Student: The target is the Asp23/Gls24 family envelope stress response protein from Actinomycetes.

Target sequence: MSSDDAELIAEAVTAVDGVAALHAGMFGEVATYLPGRRVPGIRIGPDRVDVHVSLTLDAPVRATASAIQAAVGALTDLPVDVTVEDLVPVTPASRRDLR

Starting nanobody: EVQLVESGGGLVQPGGSLRLSCAASGFLFGLQRMYWVRQAPGKGLEWVSEISRDGGTTKYPDSVKGRFTISRDNAKNTLYLQMNSLRPEDTAVYYCAKRYGGGEPVESGYRGQGTLVTVSS

The two are predicted to dock like this:
Amino acid sequence: MSSDDAELIAEAVTAVDGVAALHAGMFGEVATYLPGRRVPGIRIGPDRVDVHVSLTLDAPVRATASAIQAAVGALTDLPVDVTVEDLVPVTPASRRDLR
Amino acid sequence: EVQLVESGGGLVQPGGSLRLSCAASGFLFGLQRMYWVRQAPGKGLEWVSEISRDGGTTKYPDSVKGRFTISRDNAKNTLYLQMNSLRPEDTAVYYCAKRYGGGEPVESGYRGQGTLVTVSS
Repeated sequence: MSSDDAELIAEAVTAVDGVAALHAGMFGEVATYLPGRRVPGIRIGPDRVDVHVSLTLDAPVRATASAIQAAVGALTDLPVDVTVEDLVPVTPASRRDLR
Repeated sequence: EVQLVESGGGLVQPGGSLRLSCAASGFLFGLQRMYWVRQAPGKGLEWVSEISRDGGTTKYPDSVKGRFTISRDNAKNTLYLQMNSLRPEDTAVYYCAKRYGGGEPVESGYRGQGTLVTVSS
């Protein structure tokens, strides 16, 4: 696993419409740990990639999870498990298009 | 964008050897199973080899087992096929290939332009 892999996956995930943020789990337990840093919400195992996110309240949950799987599937053929940890308001402080 | 660029093909006599290379970019090479496939003149695609993401597991059909060796260098984003004891029936265009995530059939994946291997006296 390259140190860039988790960051590239994270970039692809956060670019999906409806994704508010990566989510490290309630206790910070979901992350890729690298020397001197970590990538929250991305865990790359031998058998799969785990992606944990917050979505905006207006995001269609199943469709958004499928779009995340497709975005990551362009980068890797590991199975991708998407967990939606939280739904957050789409108030003026939030951007629906996270890039 | 996904790019796969094969090289190393050529004309070789029966019993000879060639080593094919494939330069890969546009995806996470070290997290992607890779394949060699080939297409003989007038025929469909034939699976030739598969290698796991870390290179630890390789698979071959009986037609090439024992003669061909797939390998990878994940630091260089490069896939290889060592072909020994070549036979006229190995004549084909050889392609480096990957599938889109989810394990779809070969024809629903990506492959490069190919490199021609001709085995002839």

Tutor: The structures and outcomes we discuss are a model's predictions, plausible but not confirmed by measurement.

Student: With the starting nanobody as the template, what does Gln32Ser in CDR1 do?

Tutor: Predicted affinity falls. The binder's Gln32 rests against the target's Asp77 and hydrogen-bonds to it. Serine may be too short to do the same, though the mutant has no reliable modelled position to confirm this.

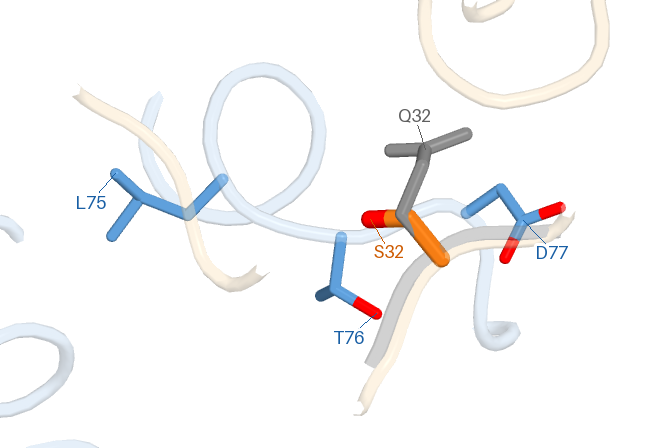
Gln32Ser beside target Leu75, Thr76 and Asp77, with the old side chain gray, the new one orange and target residues blue. Throughout, dashed lines are the polar contacts of just the one model drawn; a bond that most other predictions lack is treated as absent in the text.

Student: What about its neighbour, Leu31Thr?

Tutor: That swap is predicted to be strongly deleterious. Leu31 lies against target Asp5, Ile44 and Leu78, and its backbone hydrogen-bonds to Thr76. The mutant cannot be placed with confidence; smaller, more polar threonine probably fills that space poorly.

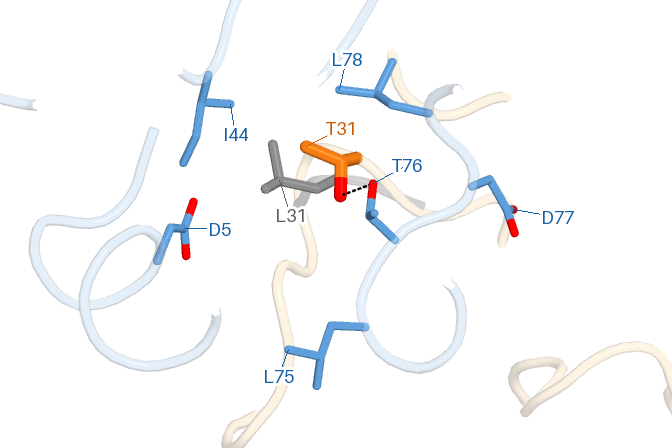
Leu31Thr near target Asp5, Ile44, Thr76 and Leu78.

Student: And Arg53Gln, in CDR2?

Tutor: It is far less likely to bind, by the model. Arg53 forms a salt bridge with target Asp77, hydrogen-bonds to its backbone and leans on both it and Leu78. No dependable complex emerges with glutamine, which is shorter and has no charge to pair with aspartate.

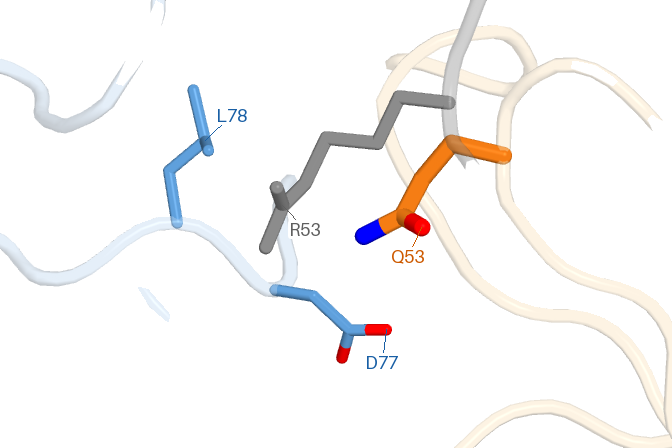
Arg53Gln beside target Asp77 and Leu78.

Student: How does Tyr100Pro in CDR3 fare?

Tutor: It is far inferior by the score. Tyr100 lies over target Gly73 and Ala74 and hydrogen-bonds to the backbone of Ala70. Proline lacks the aromatic ring and hydroxyl and might also bend the loop, but the mutant's placement is uncertain.

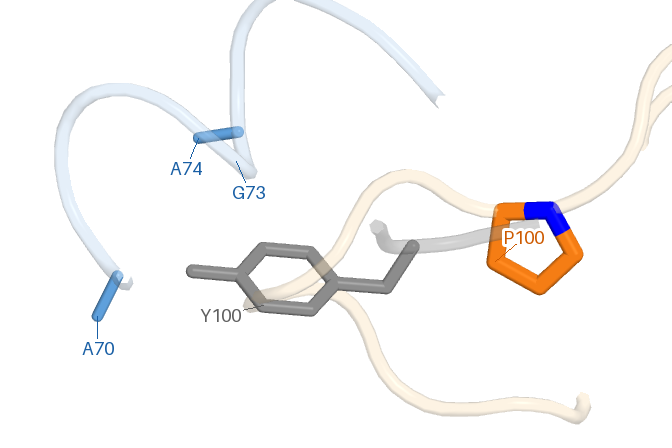
Tyr100Pro near target Ala70, Gly73 and Ala74.

Student: What about Tyr100Ile?

Tutor: Predicted affinity falls sharply, again without a trustworthy complex. Isoleucine is hydrophobic and leaves the backbone freer than proline, so the flat ring that tyrosine lays over target Gly73 and Ala74 may be what both lack.

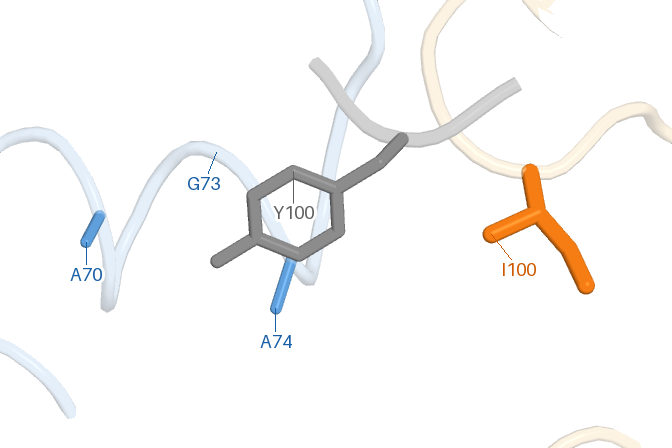
Tyr100Ile near target Ala70, Gly73 and Ala74.

Student: Back in CDR1, what does Gln32Asn do?

Tutor: The modelled interface improves, and this mutant becomes the template. Where glutamine engages only target Asp77, asparagine hydrogen-bonds to the backbones of Leu75 and Asp77 and nestles against Thr76 and Asp77. The binder's Leu31 also shifts its packing from target Leu78 to Thr76. An amide on a side chain one carbon shorter seems to match this stretch of backbone, whereas serine has no amide to offer.

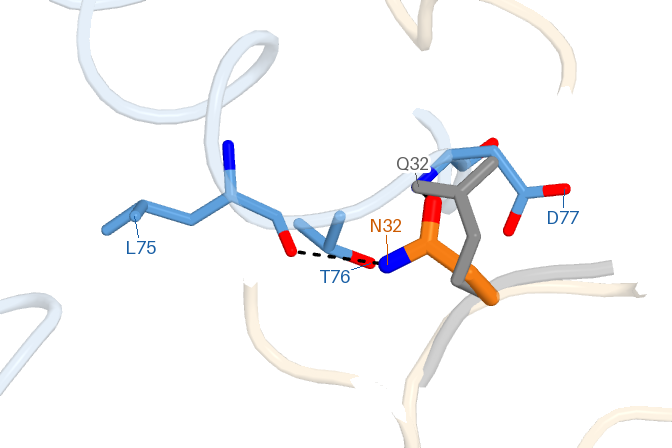
Gln32Asn beside target Leu75, Thr76 and Asp77.

Student: And Leu28Asp, in the same binder loop?

Tutor: It is predicted to be highly deleterious. Leu28 sits among target Asp5, Leu8, Ile9 and Leu75, sharing a backbone hydrogen bond with Leu75. The mutant finds no convincing position, plausibly because it brings a negative charge to a largely hydrophobic patch beside another aspartate.

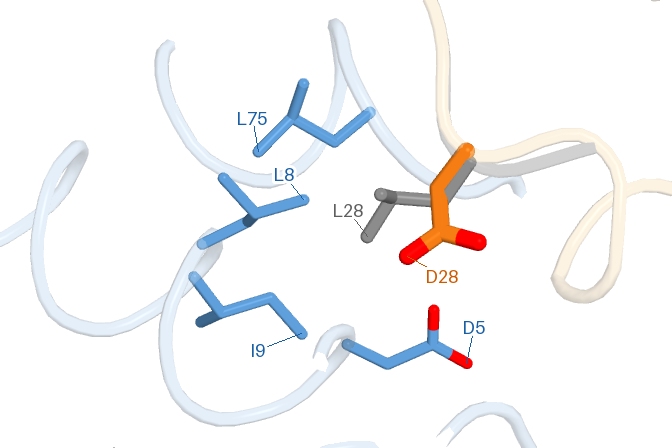
Leu28Asp laid onto the earlier design's pose, with target Asp5, Leu8, Ile9 and Leu75.

Student: What happens with Leu28Phe?

Tutor: Binding becomes much less likely, by the model. Phenylalanine is hydrophobic, but its rigid ring may not fit where leucine tucks against the target's helices. Its own contacts cannot be reliably assigned.

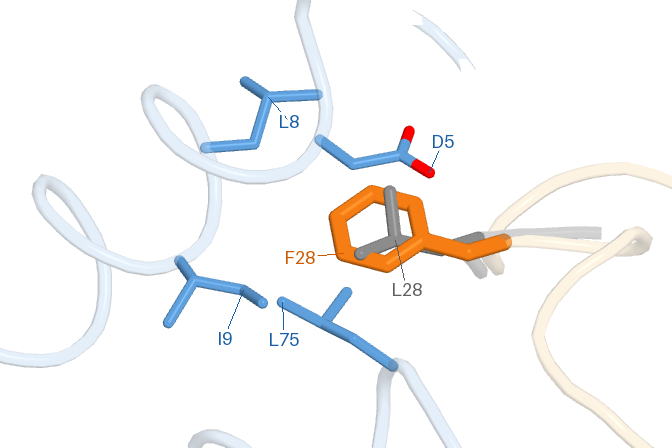
Leu28Phe among target Asp5, Leu8, Ile9 and Leu75.

Student: How about Gly101His in CDR3?

Tutor: The swap is predicted to be neutral, so the template stays. Gly101 shares a backbone hydrogen bond with target Gly73, whereas histidine only grazes Asp77, Leu78 and Pro79. That bond appears dispensable.

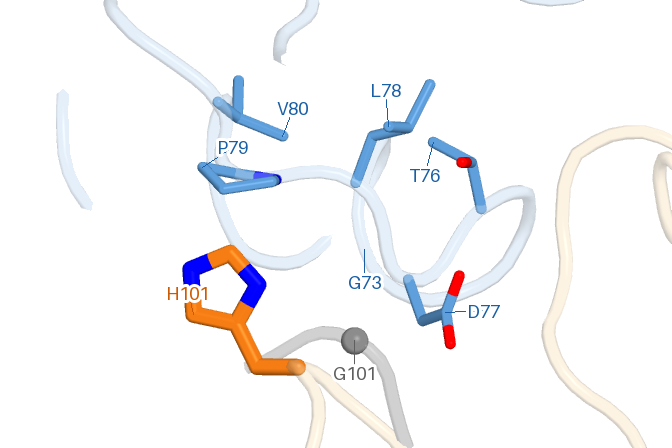
Gly101His near target Gly73, Asp77, Leu78 and Pro79.

Student: And Tyr100Trp?

Tutor: Predicted affinity is about unchanged, and tyrosine is kept. In this template Tyr100 only brushes target Gly73 and Ala74, while tryptophan settles against Ala74. This fits a preference for an aromatic ring, although the proline and isoleucine results come from the earlier template.

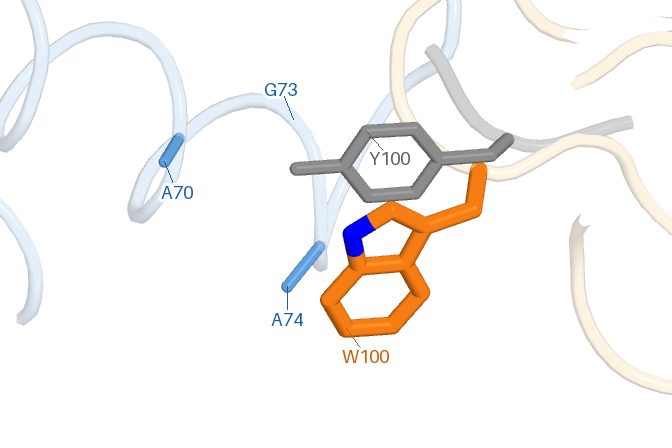
Tyr100Trp near target Ala70, Gly73 and Ala74.

Student: What does Leu28Val do?

Tutor: The modelled interface deteriorates. Valine keeps the contacts with target Asp5, Leu8 and Leu75, including the backbone hydrogen bond, but no longer reaches Ile9. The binder's Leu31 also loses touch with target Asp5. Valine seems to have suitable chemistry but too little length.

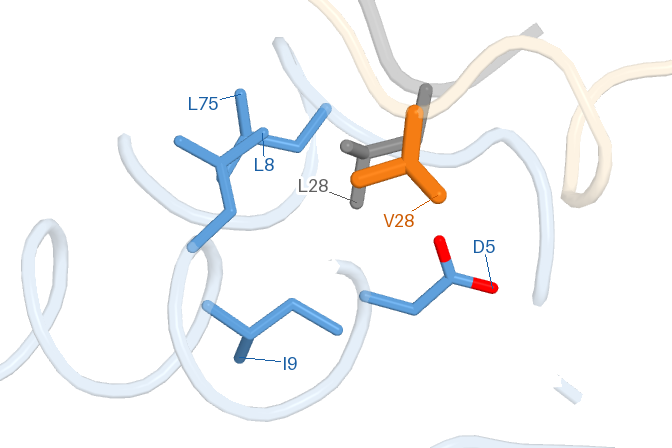
Leu28Val among target Asp5, Leu8, Ile9 and Leu75.

Student: And Leu28Trp?

Tutor: By the score, it is far inferior to the template. No credible bound arrangement appears. As with phenylalanine, the likely trouble is a broad ring in the space leucine occupies beside target Ile9 and Leu75.

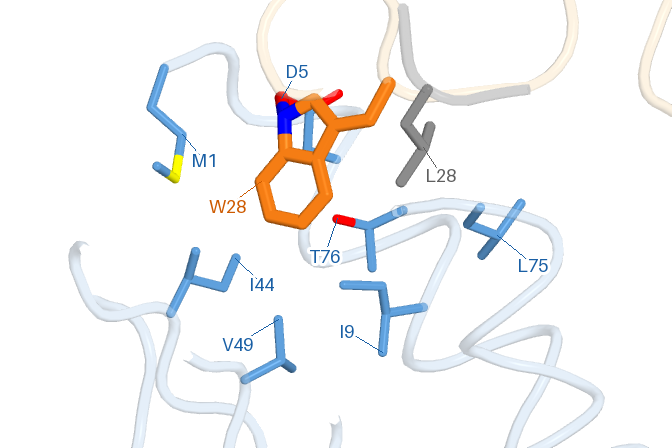
Leu28Trp near target Asp5, Ile9, Ile44 and Leu75.

Student: What about Leu28Ile?

Tutor: Predicted affinity rises, and Ile28 joins Asn32 in the template. Like leucine, isoleucine touches target Asp5, Leu8, Ile9 and Leu75 and keeps the backbone bond to Leu75, so the contacts do not explain the gain. Its different branching may simply fit more snugly.

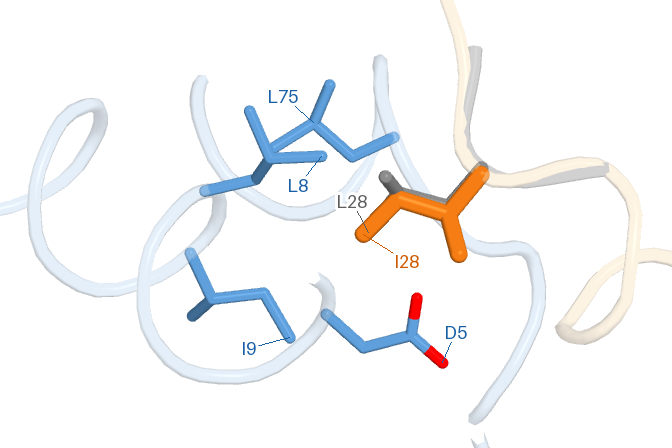
Leu28Ile among target Asp5, Leu8, Ile9 and Leu75.

Student: How does Leu31Tyr fare?

Tutor: It is much less likely to bind, by the model. Here Leu31 touches target Asp5, Ile44 and Thr76, and its backbone hydrogen-bonds to Thr76 and Asp77. Tyrosine keeps all that, reaches target Met1 and hydrogen-bonds to Asp5. Elsewhere, binder Lys98 gains a hydrogen bond to the backbone of target Ala74, while binder Ile28 loses target Leu8. The contacts hardly explain so large a drop, though the ring might nudge Ile28 out of place.

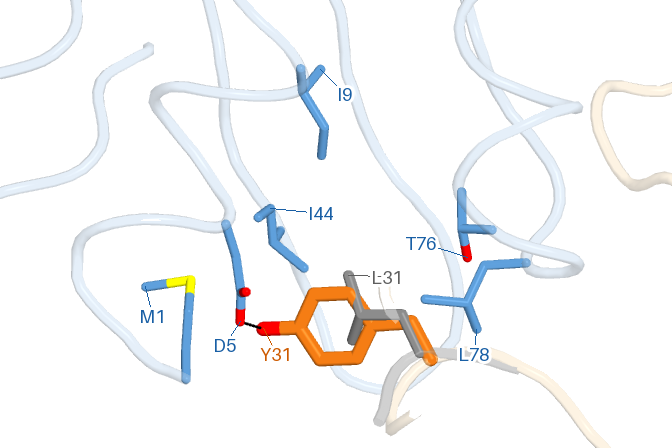
Leu31Tyr near target Met1, Asp5, Ile44 and Thr76.

Student: What does Arg53Gln do on this template?

Tutor: Predicted affinity again falls steeply. Glutamine hydrogen-bonds to target Asp77, but arginine's salt bridge, its bond to that residue's backbone and its contact with Leu78 are gone. Binder Arg33 also stops resting against target Asp77. A neutral hydrogen bond seems a poor substitute for arginine's charge and reach.

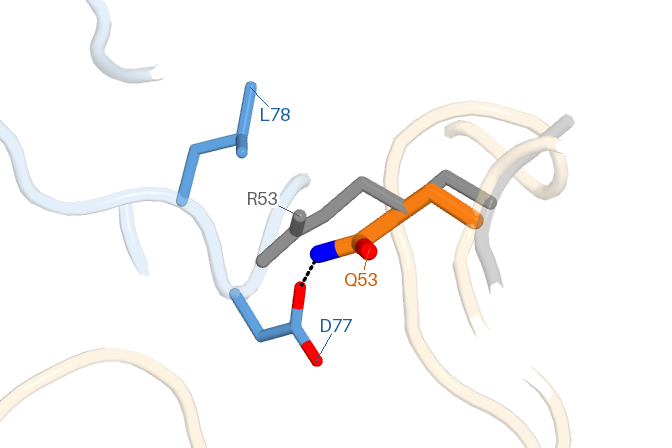
Arg53Gln beside target Asp77 and Leu78.

Student: And Leu31Ile?

Tutor: This swap is predicted to be strongly deleterious. Leucine's fit against target Asp5, Ile44 and Thr76 gives way to an uncertain placement. Isoleucine, like threonine, branches next to the backbone and may disturb the hydrogen bonds there. With tyrosine also disfavored, the site appears to need leucine's particular shape.

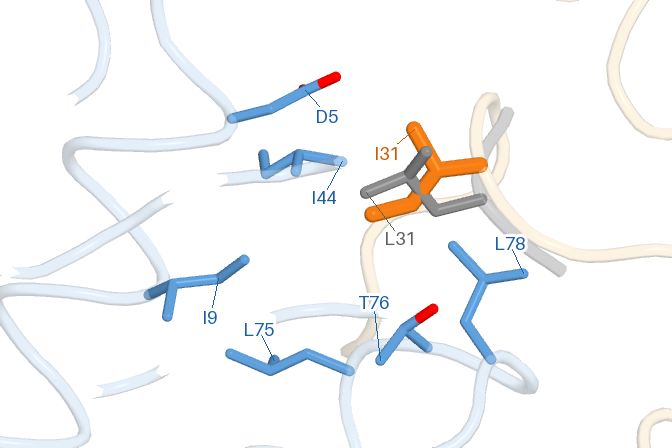
Leu31Ile near target Asp5, Ile44, Thr76 and Leu78.

Student: What about Gly102Arg in CDR3?

Tutor: The mutant is superior by the score and becomes the template. Glycine only skims target Gly73, Thr76, Leu78 and Val80, whereas arginine lies against Asp77 and Pro79. Binder Arg33 loses its packing against target Asp77, and binder Gly101 its backbone bond with target Gly73, but the new contacts apparently outweigh both. A positive charge near Asp77 may help, although no new salt bridge is modelled.

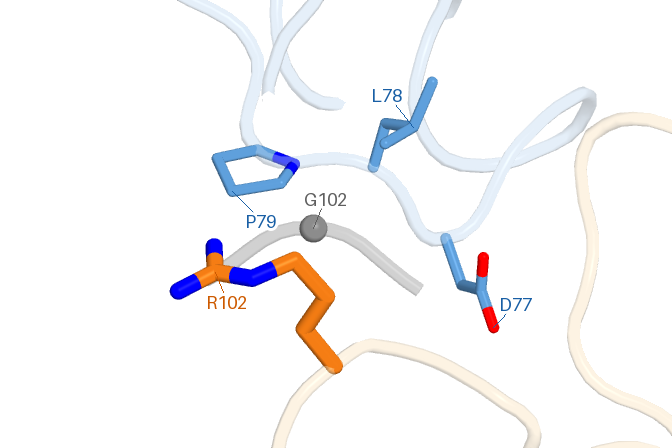
Gly102Arg with the old binder laid onto the new pose, beside target Asp77, Leu78 and Pro79.

Student: Which design ranks highest overall?

Tutor: The one carrying Leu28Ile, Gln32Asn and Gly102Arg. It is far superior to the start by the score, and its interface is predicted with moderate confidence.

Its sequence: EVQLVESGGGLVQPGGSLRLSCAASGFIFGLNRMYWVRQAPGKGLEWVSEISRDGGTTKYPDSVKGRFTISRDNAKNTLYLQMNSLRPEDTAVYYCAKRYGRGEPVESGYRGQGTLVTVSS

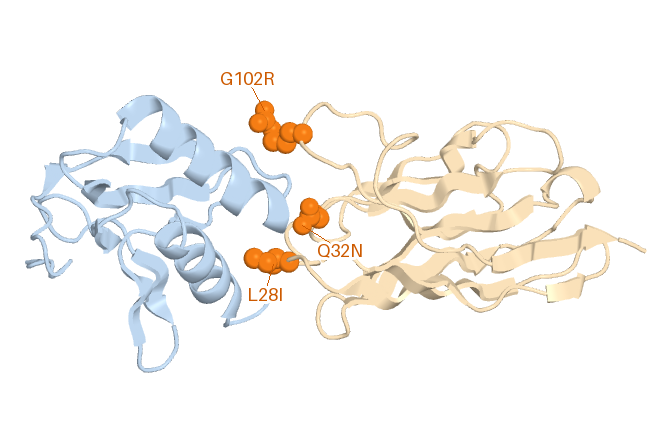
The whole final complex, with the target pale blue, the binder pale orange and side chains that differ from the start as orange spheres.

Student: So what does this target want from a binder?

Tutor: The predictions favor closely fitted aliphatic side chains against its hydrophobic patch, and polar partners around its Asp77. In CDR1, that means isoleucine at 28 against target Leu8, Ile9 and Leu75, leucine at 31 against target Ile44, and asparagine at 32 bonding to the target's backbone. They favor arginine at binder position 53 for the salt bridge with target Asp77, and at 102 to cover target Asp77 and Pro79. An aromatic residue looks safest at binder position 100, while 101 tolerates histidine.

In the binder, they disfavor aspartate, aromatic rings or the shorter valine at 28; threonine, isoleucine or tyrosine at 31; serine at 32; uncharged glutamine at 53; and proline or isoleucine at 100. Shape seems to count as much as chemistry, since the same leucine-to-isoleucine swap is predicted to be beneficial at 28 and strongly deleterious at 31.